# Reading a nanobody interface, change by change

The target is a DUF167 domain-containing protein from Candidatus Binatus sp.

Target sequence: MTDPPNRRERAKPNDPSWMRIGVGEIVIDVSAQPRSSRRGVVRAGPQGLVIAVNSAPEKGKANDELIDYLADELRIPRAAIMMIRGATSRKKIIRIITHEPTRIAARLTRISNPE

Starting nanobody, numbered sequentially along the chain: EVQLVESGGGLVRAGGSLRLSCAASLRRSSGYTYSMGWFRQDPGKEREFVAAINLDIDIASYPDSVKGRFTISKDNARNAVYLQMNNLKPEDTAVYYCAVRVINLTGRPSDEYWGQGTQVTVSS

Structure prediction before any mutation:
Amino acid sequence: MTDPPNRRERAKPNDPSWMRIGVGEIVIDVSAQPRSSRRGVVRAGPQGLVIAVNSAPEKGKANDELIDYLADELRIPRAAIMMIRGATSRKKIIRIITHEPTRIAARLTRISNPE
Amino acid sequence: EVQLVESGGGLVRAGGSLRLSCAASLRRSSGYTYSMGWFRQDPGKEREFVAAINLDIDIASYPDSVKGRFTISKDNARNAVYLQMNNLKPEDTAVYYCAVRVINLTGRPSDEYWGQGTQVTVSS
Repeated sequence: MTDPPNRRERAKPNDPSWMRIGVGEIVIDVSAQPRSSRRGVVRAGPQGLVIAVNSAPEKGKANDELIDYLADELRIPRAAIMMIRGATSRKKIIRIITHEPTRIAARLTRISNPE
Repeated sequence: EVQLVESGGGLVRAGGSLRLSCAASLRRSSGYTYSMGWFRQDPGKEREFVAAINLDIDIASYPDSVKGRFTISKDNARNAVYLQMNNLKPEDTAVYYCAVRVINLTGRPSDEYWGQGTQVTVSS
């Protein structure tokens, strides 16, 4: 027994810094690139997944396309994906509700490495 | 800080039942989500996940080794969780730790808080 009781610990670094996995949920950091000729994950970095979308940023179009892309890629309903921060900025925090967090996390990790 | 108080451990014969309790001194905030659960550990080994429940949504998780035998439940008014352990086997013998995982919805790292542990011993 190596862990003292009533101790605060940081989450282990086995997960990417942009992804936090909980019971029934995953929280991810995303940066949007609107007005792109391509659609999809461009790269992953310490500040999140960089995702290109075709839509302009105005009137929430880029946000809608980003959520649609994630829903399609993860094969989950759009209603399971919530943008909890960043509706008016490139840098966004997204919460995904899922009964299968291990599967969703594995899929996110896979798409974070394009090619 | 979060403090956890565990109870309910003890000695029981194989096939028996125990109920573990854990209460958390926890002030919940809208910028975080919270899960509570149980892990167990044999000396010299890594902690093994046993059960967890999300305090904000009604989703629980179990590994195959305890599915159908163990049930986690919550009492949000008391910030408490309970682990009902049925049909206990000698391989369930371990120190059981309550834990709280706090996920920061604004992008900061998550934190985990751990209890002192309670011994469960299942005799043949």

All structures here are computed, so every effect on binding is a prediction rather than a measurement.

## Trial 1: T33->S and I57->D

In the binder's CDR1, T33 hydrogen-bonds to target E25; in CDR2, I57 rests against target G24 and I97. What happens when one shrinks and the other becomes charged?

Result: A predicted loss, so the starting design remains the baseline. The pose shifts, and D57 meets target M82 and forms a salt bridge with R95. However, S33 only grazes E25, and binder N54 leaves target V23. The new bridge probably cannot repay those losses.

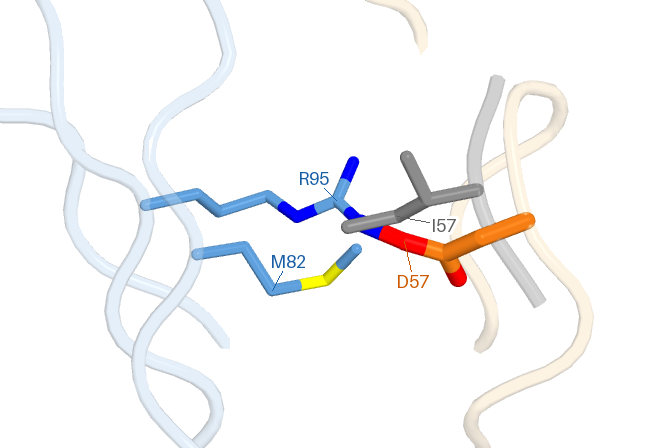
I57->D near target M82 and R95, with the old binder overlaid on the new pose and, as in all close-ups, the old side chain gray, the new orange and target residues blue. Here and below, any dashes link polar atoms that lie close in one sampled model; some don't hold up in repeat predictions, and the text doesn't count them.

## Trial 2: I103->L, P109->D and E112->I

In CDR3, I103 contacts target R20 and V27, P109 skims R10, and E112 pairs backbones with target E9, placing two acids close together. How does this trio fare?

Result: It comes out ahead in the prediction and becomes the baseline. L103 retains R20, D109 lies against R10, and I112 preserves the backbone pairing. Relieving charge repulsion is a plausible reason, though no change is tested alone.

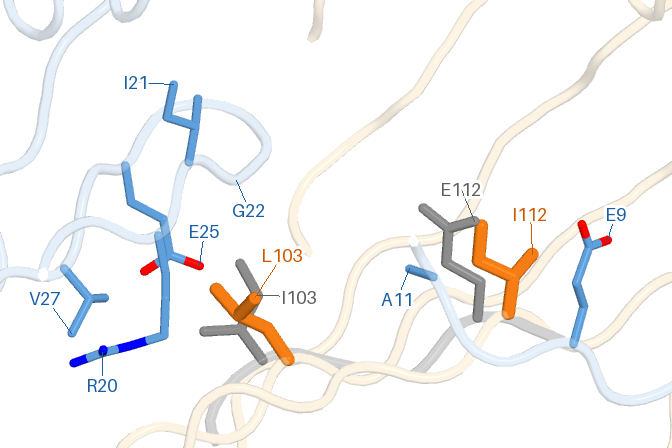
E112->I and I103->L with target E9, R20 and V27.

## Trial 3: I53->S and I57->K

Within CDR2, I53 brushes target V23 and I57 leans on target I97. Can polar side chains replace both?

Result: A large predicted loss, with no reliable pose to inspect. Lysine may sit poorly near target R95, or serine may weaken the loop's hydrophobic support. Neither change is kept.

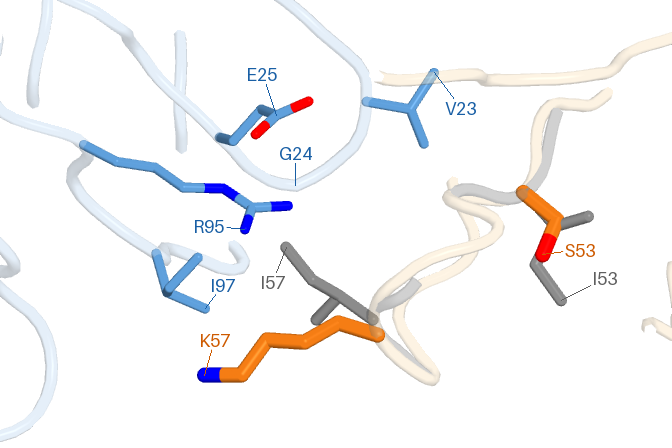
I57->K and I53->S, overlaid on the baseline pose, near target V23, R95 and I97.

## Trial 4: A52->Y and L103->F

A52 in CDR2 touches target V23, and L103 in CDR3 touches target R20. What do two aromatic rings do here?

Result: The prediction is essentially level, and the baseline stands. Y52 still meets V23, while F103 spreads across target R20, I21, G22, E25 and V27. There seems to be room for rings, but broader contact brings no evident benefit.

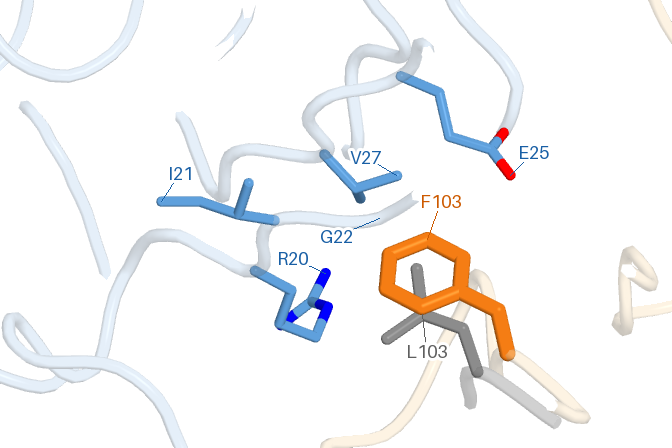
L103->F beside target R20, I21, G22, E25 and V27.

## Trial 5: T33->I, D109->T and D111->S

T33 hydrogen-bonds to target E25. In CDR3, D109 touches target R10, and D111 forms salt bridges with R8 and R10. What follows from losing a hydroxyl and two acids?

Result: The variant falls far behind in the prediction and is dropped. No dependable pose emerges. Isoleucine cannot make threonine's hydrogen bond, and the loop loses charge complementary to the arginines, but the cause remains unresolved.

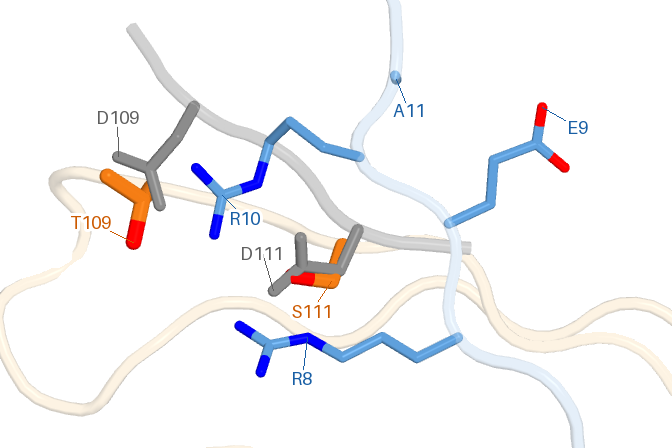
D111->S and D109->T, overlaid on the baseline pose, beside target R8 and R10.

## Trial 6: T33->G, L105->T and R108->E

T33 bonds to target E25, while CDR3's L105 covers target V27 and I84. R108 bonds to the target backbone at S17 and P46 and pairs with D29, though it lies near the like-charged R20. How do two truncations and a charge reversal play out?

Result: They are expected to reduce affinity sharply and are discarded. The binder's placement is uncertain. Glutamate could repel target D29, and both smaller residues offer less packing surface.

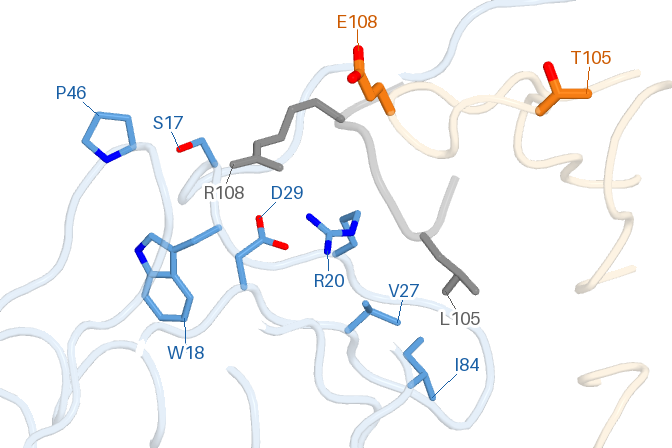
R108->E and L105->T, overlaid on the baseline pose, near target S17, V27, D29 and I84.

## Trial 7: T33->N and R108->I

T33 again starts at target E25, and R108 at target S17, D29 and P46. Will an amide and a hydrophobic side chain serve?

Result: Another large predicted loss without a trustworthy pose, leaving the baseline intact. Isoleucine lacks arginine's hydrogen-bonding groups, and asparagine differs from threonine in shape. Since both R108 replacements accompany a T33 change, arginine's own importance is uncertain.

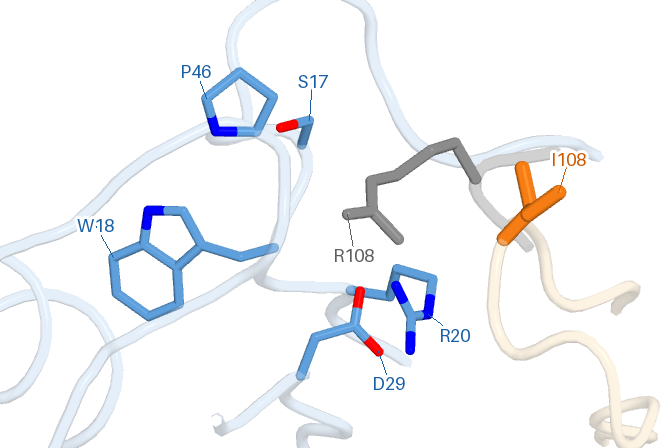
R108->I near target S17, R20, D29 and P46.

## Trial 8: D58->G and T106->Y

D58 in CDR2 has no consistent target contact, and T106 in CDR3 touches target I93. What comes of trimming one and enlarging the other?

Result: A predicted gain, and both changes enter the baseline. Y106 spans target I84, R85 and I93, and binder S110 adds a backbone hydrogen bond with target R10. The ring probably helps by covering nonpolar strand surface, although G58, still without steady contact, could act through loop shape.

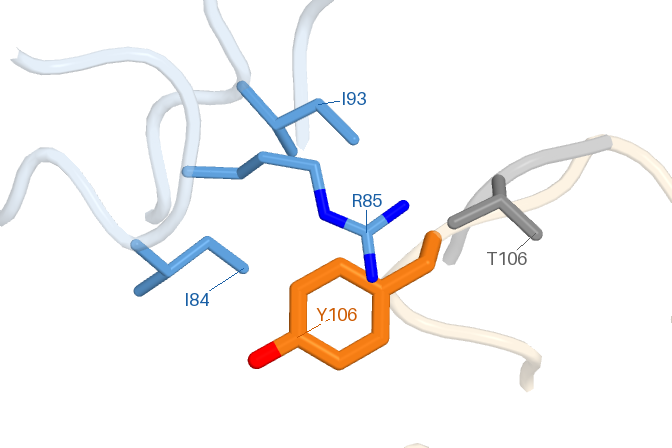
T106->Y against target I84, R85 and I93.

## Trial 9: R101->W and N104->Q

In CDR3, R101 hydrogen-bonds to the backbone of target I21, while N104 only skirts target R20. How are a bulky ring and a longer amide received?

Result: This pair comes out behind in the prediction and is set aside. Both new residues make only glancing contact. Binder D109 gains a salt bridge to target R10, but S110 loses its bond there. Tryptophan may add bulk without useful packing.

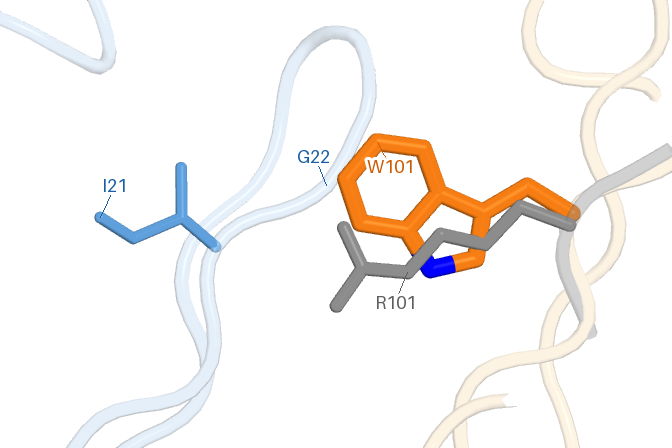
R101->W beside target I21 and G22.

## Trial 10: L105->R and Y106->A

These CDR3 neighbours both contact target I84, with Y106 also reaching R85 and I93. What if one becomes positive and the other small?

Result: Affinity is expected to fall steeply, so the baseline holds. R105 keeps I84 and makes a backbone hydrogen bond with target R20, but approaches the positive R95. A106 scarcely reaches the target. Repulsion and lost packing probably both contribute.

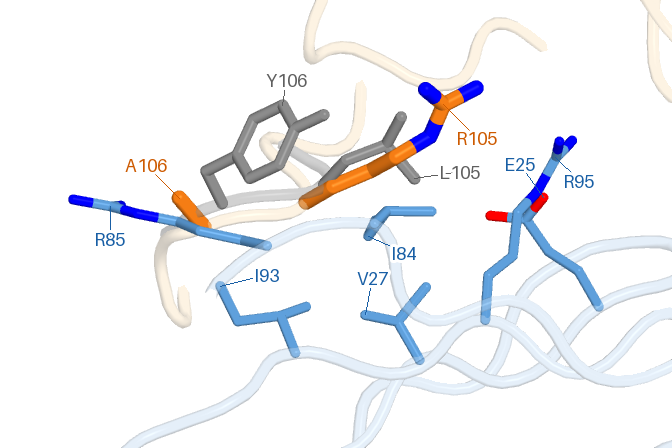
L105->R and Y106->A near target I84, R85, I93 and R95.

## Trial 11: I53->V and R101->G

I53 brushes target V23, and R101 bonds to target I21's backbone. What does cutting both back do?

Result: It is expected to enhance affinity, making this the baseline. V53 has no steady contact and G101 only grazes V23, but the pose shifts. Binder S35 now bonds to V23's backbone and contacts E25, while T33 switches from target E25 to R95. Removing bulk may let the binder settle more closely, outweighing lost hydrogen bonds.

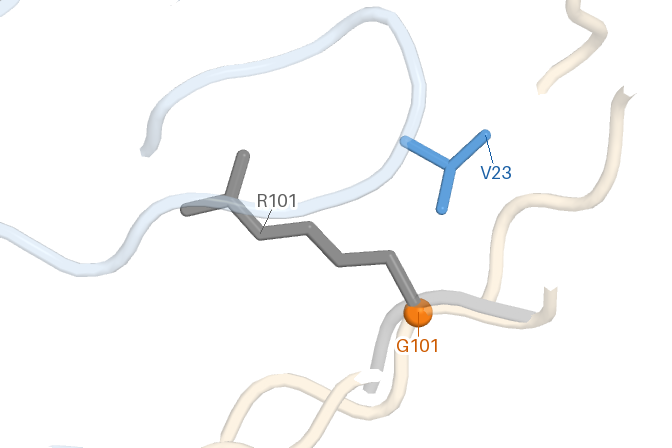
R101->G near target V23, with the old binder overlaid on the new pose.

## Trial 12: S110->M and Y113->Q

In CDR3, S110 pairs backbones with target A11 and touches R20, while Y113 both contacts and hydrogen-bonds to target R8. Can two flexible side chains take over?

Result: The prediction shows a loss, and neither change is retained. M110 reaches target R20, I21 and G22 but gives up the A11 pairing, and binder L103 leaves R20. Q113 touches R8 without bonding. Methionine may crowd its neighbour, or tyrosine may suit R8 better.

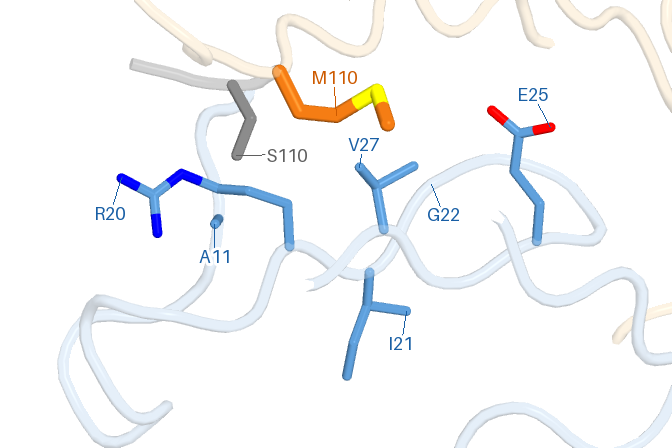
S110->M among target A11, R20, I21 and G22.

## Trial 13: T33->G and Y106->T

T33 now bonds to target R95, and Y106 lies on target R85 and I93. What is the effect of glycine at 33 and a return to threonine at 106?

Result: The variant comes out far behind in the prediction and is dropped. In a shifted pose, G33 and T106 hardly meet the target, though binder D56 pairs with R95. Two separate anchors appear to have loosened together.

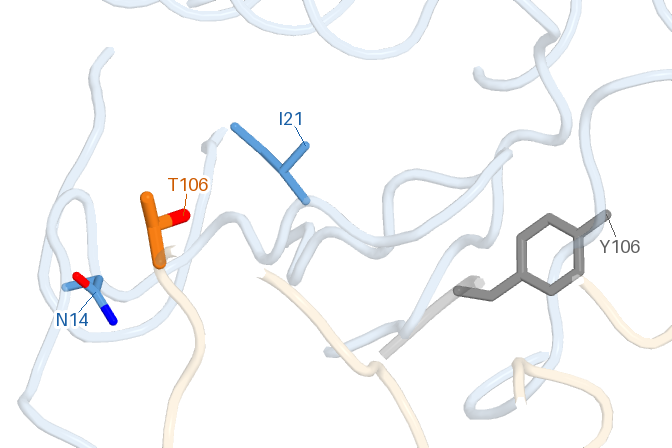
Y106->T near target N14 and I21, with the old binder overlaid on the new pose.

## Trial 14: Y34->N and D111->N

CDR1's Y34 only skims target E25, whereas D111 forms salt bridges with target R8 and R10. How does asparagine do in both places?

Result: Predicted affinity is about unchanged, and the baseline stays. Both asparagines make slight contact, and T33 regains its bond to target E25. The salt bridges seem dispensable, perhaps because water competes for these charges.

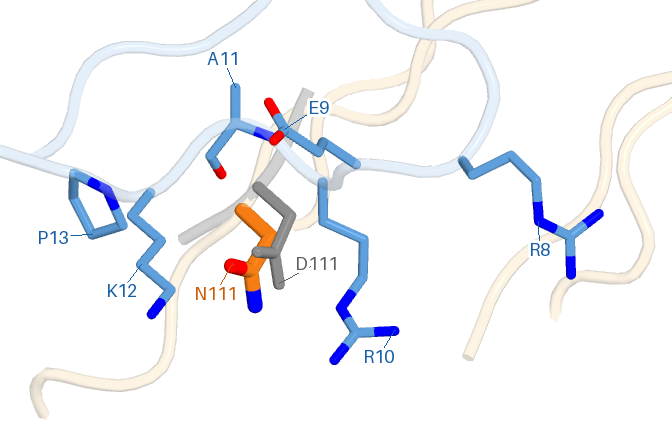
D111->N beside target R8, E9 and R10.

## Trial 15: S110->I and D111->A

S110 meets target A11 and R20, and D111 pairs with R8 and R10. What if both turn nonpolar?

Result: The prediction is a near tie, so neither is adopted. I110 contacts R10, A11 and R20, and A111 rests on R8. Packing may offset the lost polar contacts. Two level outcomes without D111 suggest that the loss in trial 5 involves its other changes.

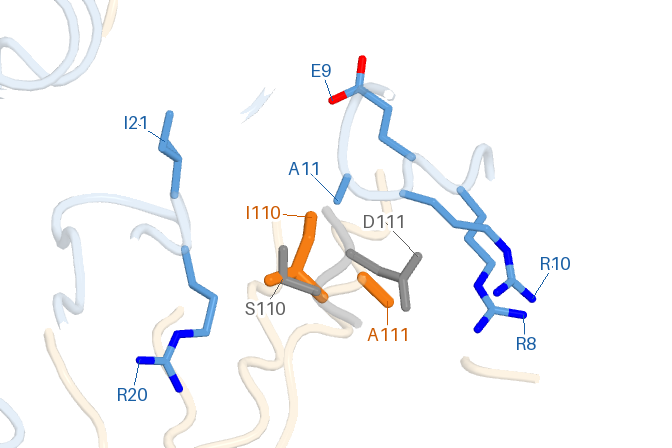
S110->I and D111->A with target R8, R10, A11 and R20.

## Trial 16: L105->I and I112->Q

L105 covers target I84 and I93, while I112 pairs backbones with target E9 and touches G22. How do an isomer and a neutral amide compare?

Result: Little predicted difference, and the baseline continues. I105 keeps both hydrophobic partners. Q112 retains the E9 pairing and bonds to the target backbone at I21 and G22. Position 112 apparently accepts polar or nonpolar uncharged residues.

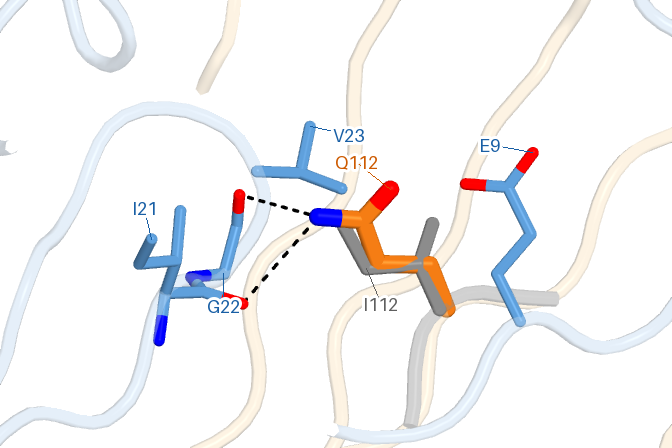
I112->Q near target E9, I21 and G22.

## Trial 17: S35->Q and L103->D

CDR1's S35 bonds to target V23's backbone and contacts E25. L103 now sits among target R20, I21, G22, E25 and V27. What do a longer amide and an acid bring?

Result: A large predicted loss, and both are rejected. The pose moves, Q35 touches V23 without the hydrogen bond, and D103 has no lasting contact. Aspartate is probably costly to bury near E25, and glutamine may be too long for serine's place.

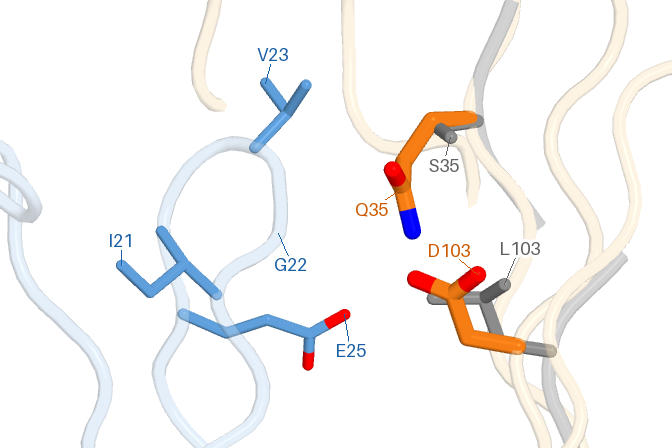
S35->Q and L103->D near target V23 and E25, with the old binder overlaid on the new pose.

## Trial 18: L103->W, N104->S and Y106->G

L103 contacts the target strand from R20 to V27, N104 makes a backbone hydrogen bond with R20, and Y106 covers target R85 and I93. What happens when bulk moves along CDR3?

Result: The design lands far behind in the prediction and is not kept. W103 reaches target R20, V27, I84 and I93 and bonds to E25, but S104 disengages and G106 merely brushes R85. Tryptophan's contacts evidently do not compensate, and it may itself disturb the loop.

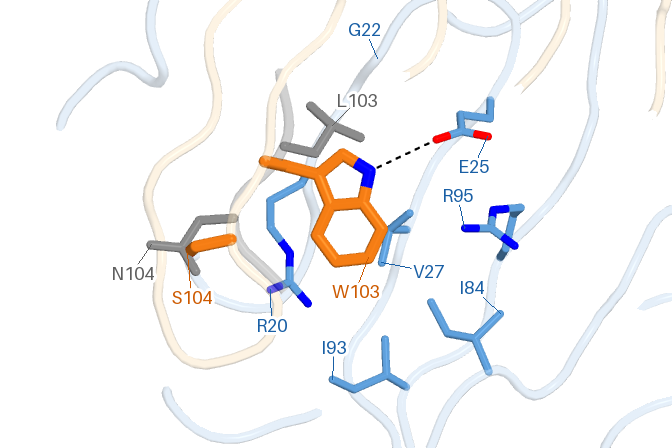
L103->W and N104->S near target R20, E25, V27, I84 and I93.

## Trial 19: I59->L, Y106->W and G107->S

CDR2's I59 touches target M82 and I97. Y106 covers target R85 and I93, and G107 grazes target R20. How do an isomer, a larger ring and an added hydroxyl fare?

Result: The prediction hardly moves, and the baseline is retained. L59 keeps only I97, W106 keeps both partners, and S107 adds a backbone hydrogen bond with R20. Either aromatic seems adequate at 106.

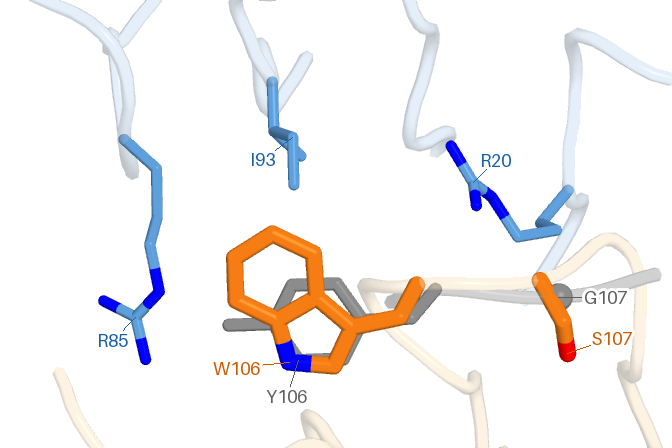
Y106->W and G107->S with target R20, R85 and I93.

## The best design

The baseline from trial 11 is best overall, far ahead of the start in the prediction and with a confidently modelled interface. It carries I53->V, D58->G, R101->G, I103->L, T106->Y, P109->D and E112->I.

Final sequence: EVQLVESGGGLVRAGGSLRLSCAASLRRSSGYTYSMGWFRQDPGKEREFVAAVNLDIGIASYPDSVKGRFTISKDNARNAVYLQMNNLKPEDTAVYYCAVGVLNLYGRDSDIYWGQGTQVTVSS

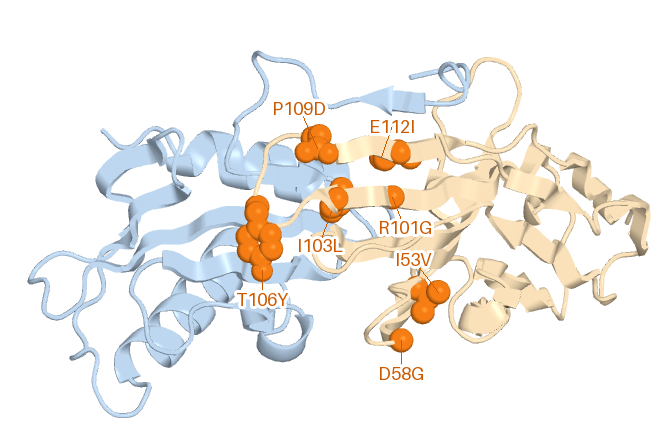
The whole final complex, with the target pale blue, the binder pale orange and side chains that differ from the start as orange spheres.

## What this target wants

The predictions favor a hydrophobic CDR3 surface across the target's strands: leucine or phenylalanine at binder 103 near target R20 and V27, leucine or isoleucine at 105 against I84 and I93, and an aromatic at 106 over R85 and I93. Binder 110, 112 and W114 pair backbones with target A11, E9 and R7. An uncharged residue at 112 looks preferable, while the acid at 111 appears optional.

Around target V23, E25 and R95, the predictions favor keeping the binder's small hydrogen-bonding T33 and S35, with glycine at 101. Hydrophobic residues at 57 and 59 cover target M82, with 59 also reaching I97, and R108 and Y113 seem worth retaining.

Variants that replace T33, put charge at 57, 103 or 105, or shrink Y106 all come out behind in the prediction. Because every trial combines changes, these are patterns to avoid rather than isolated effects of single residues.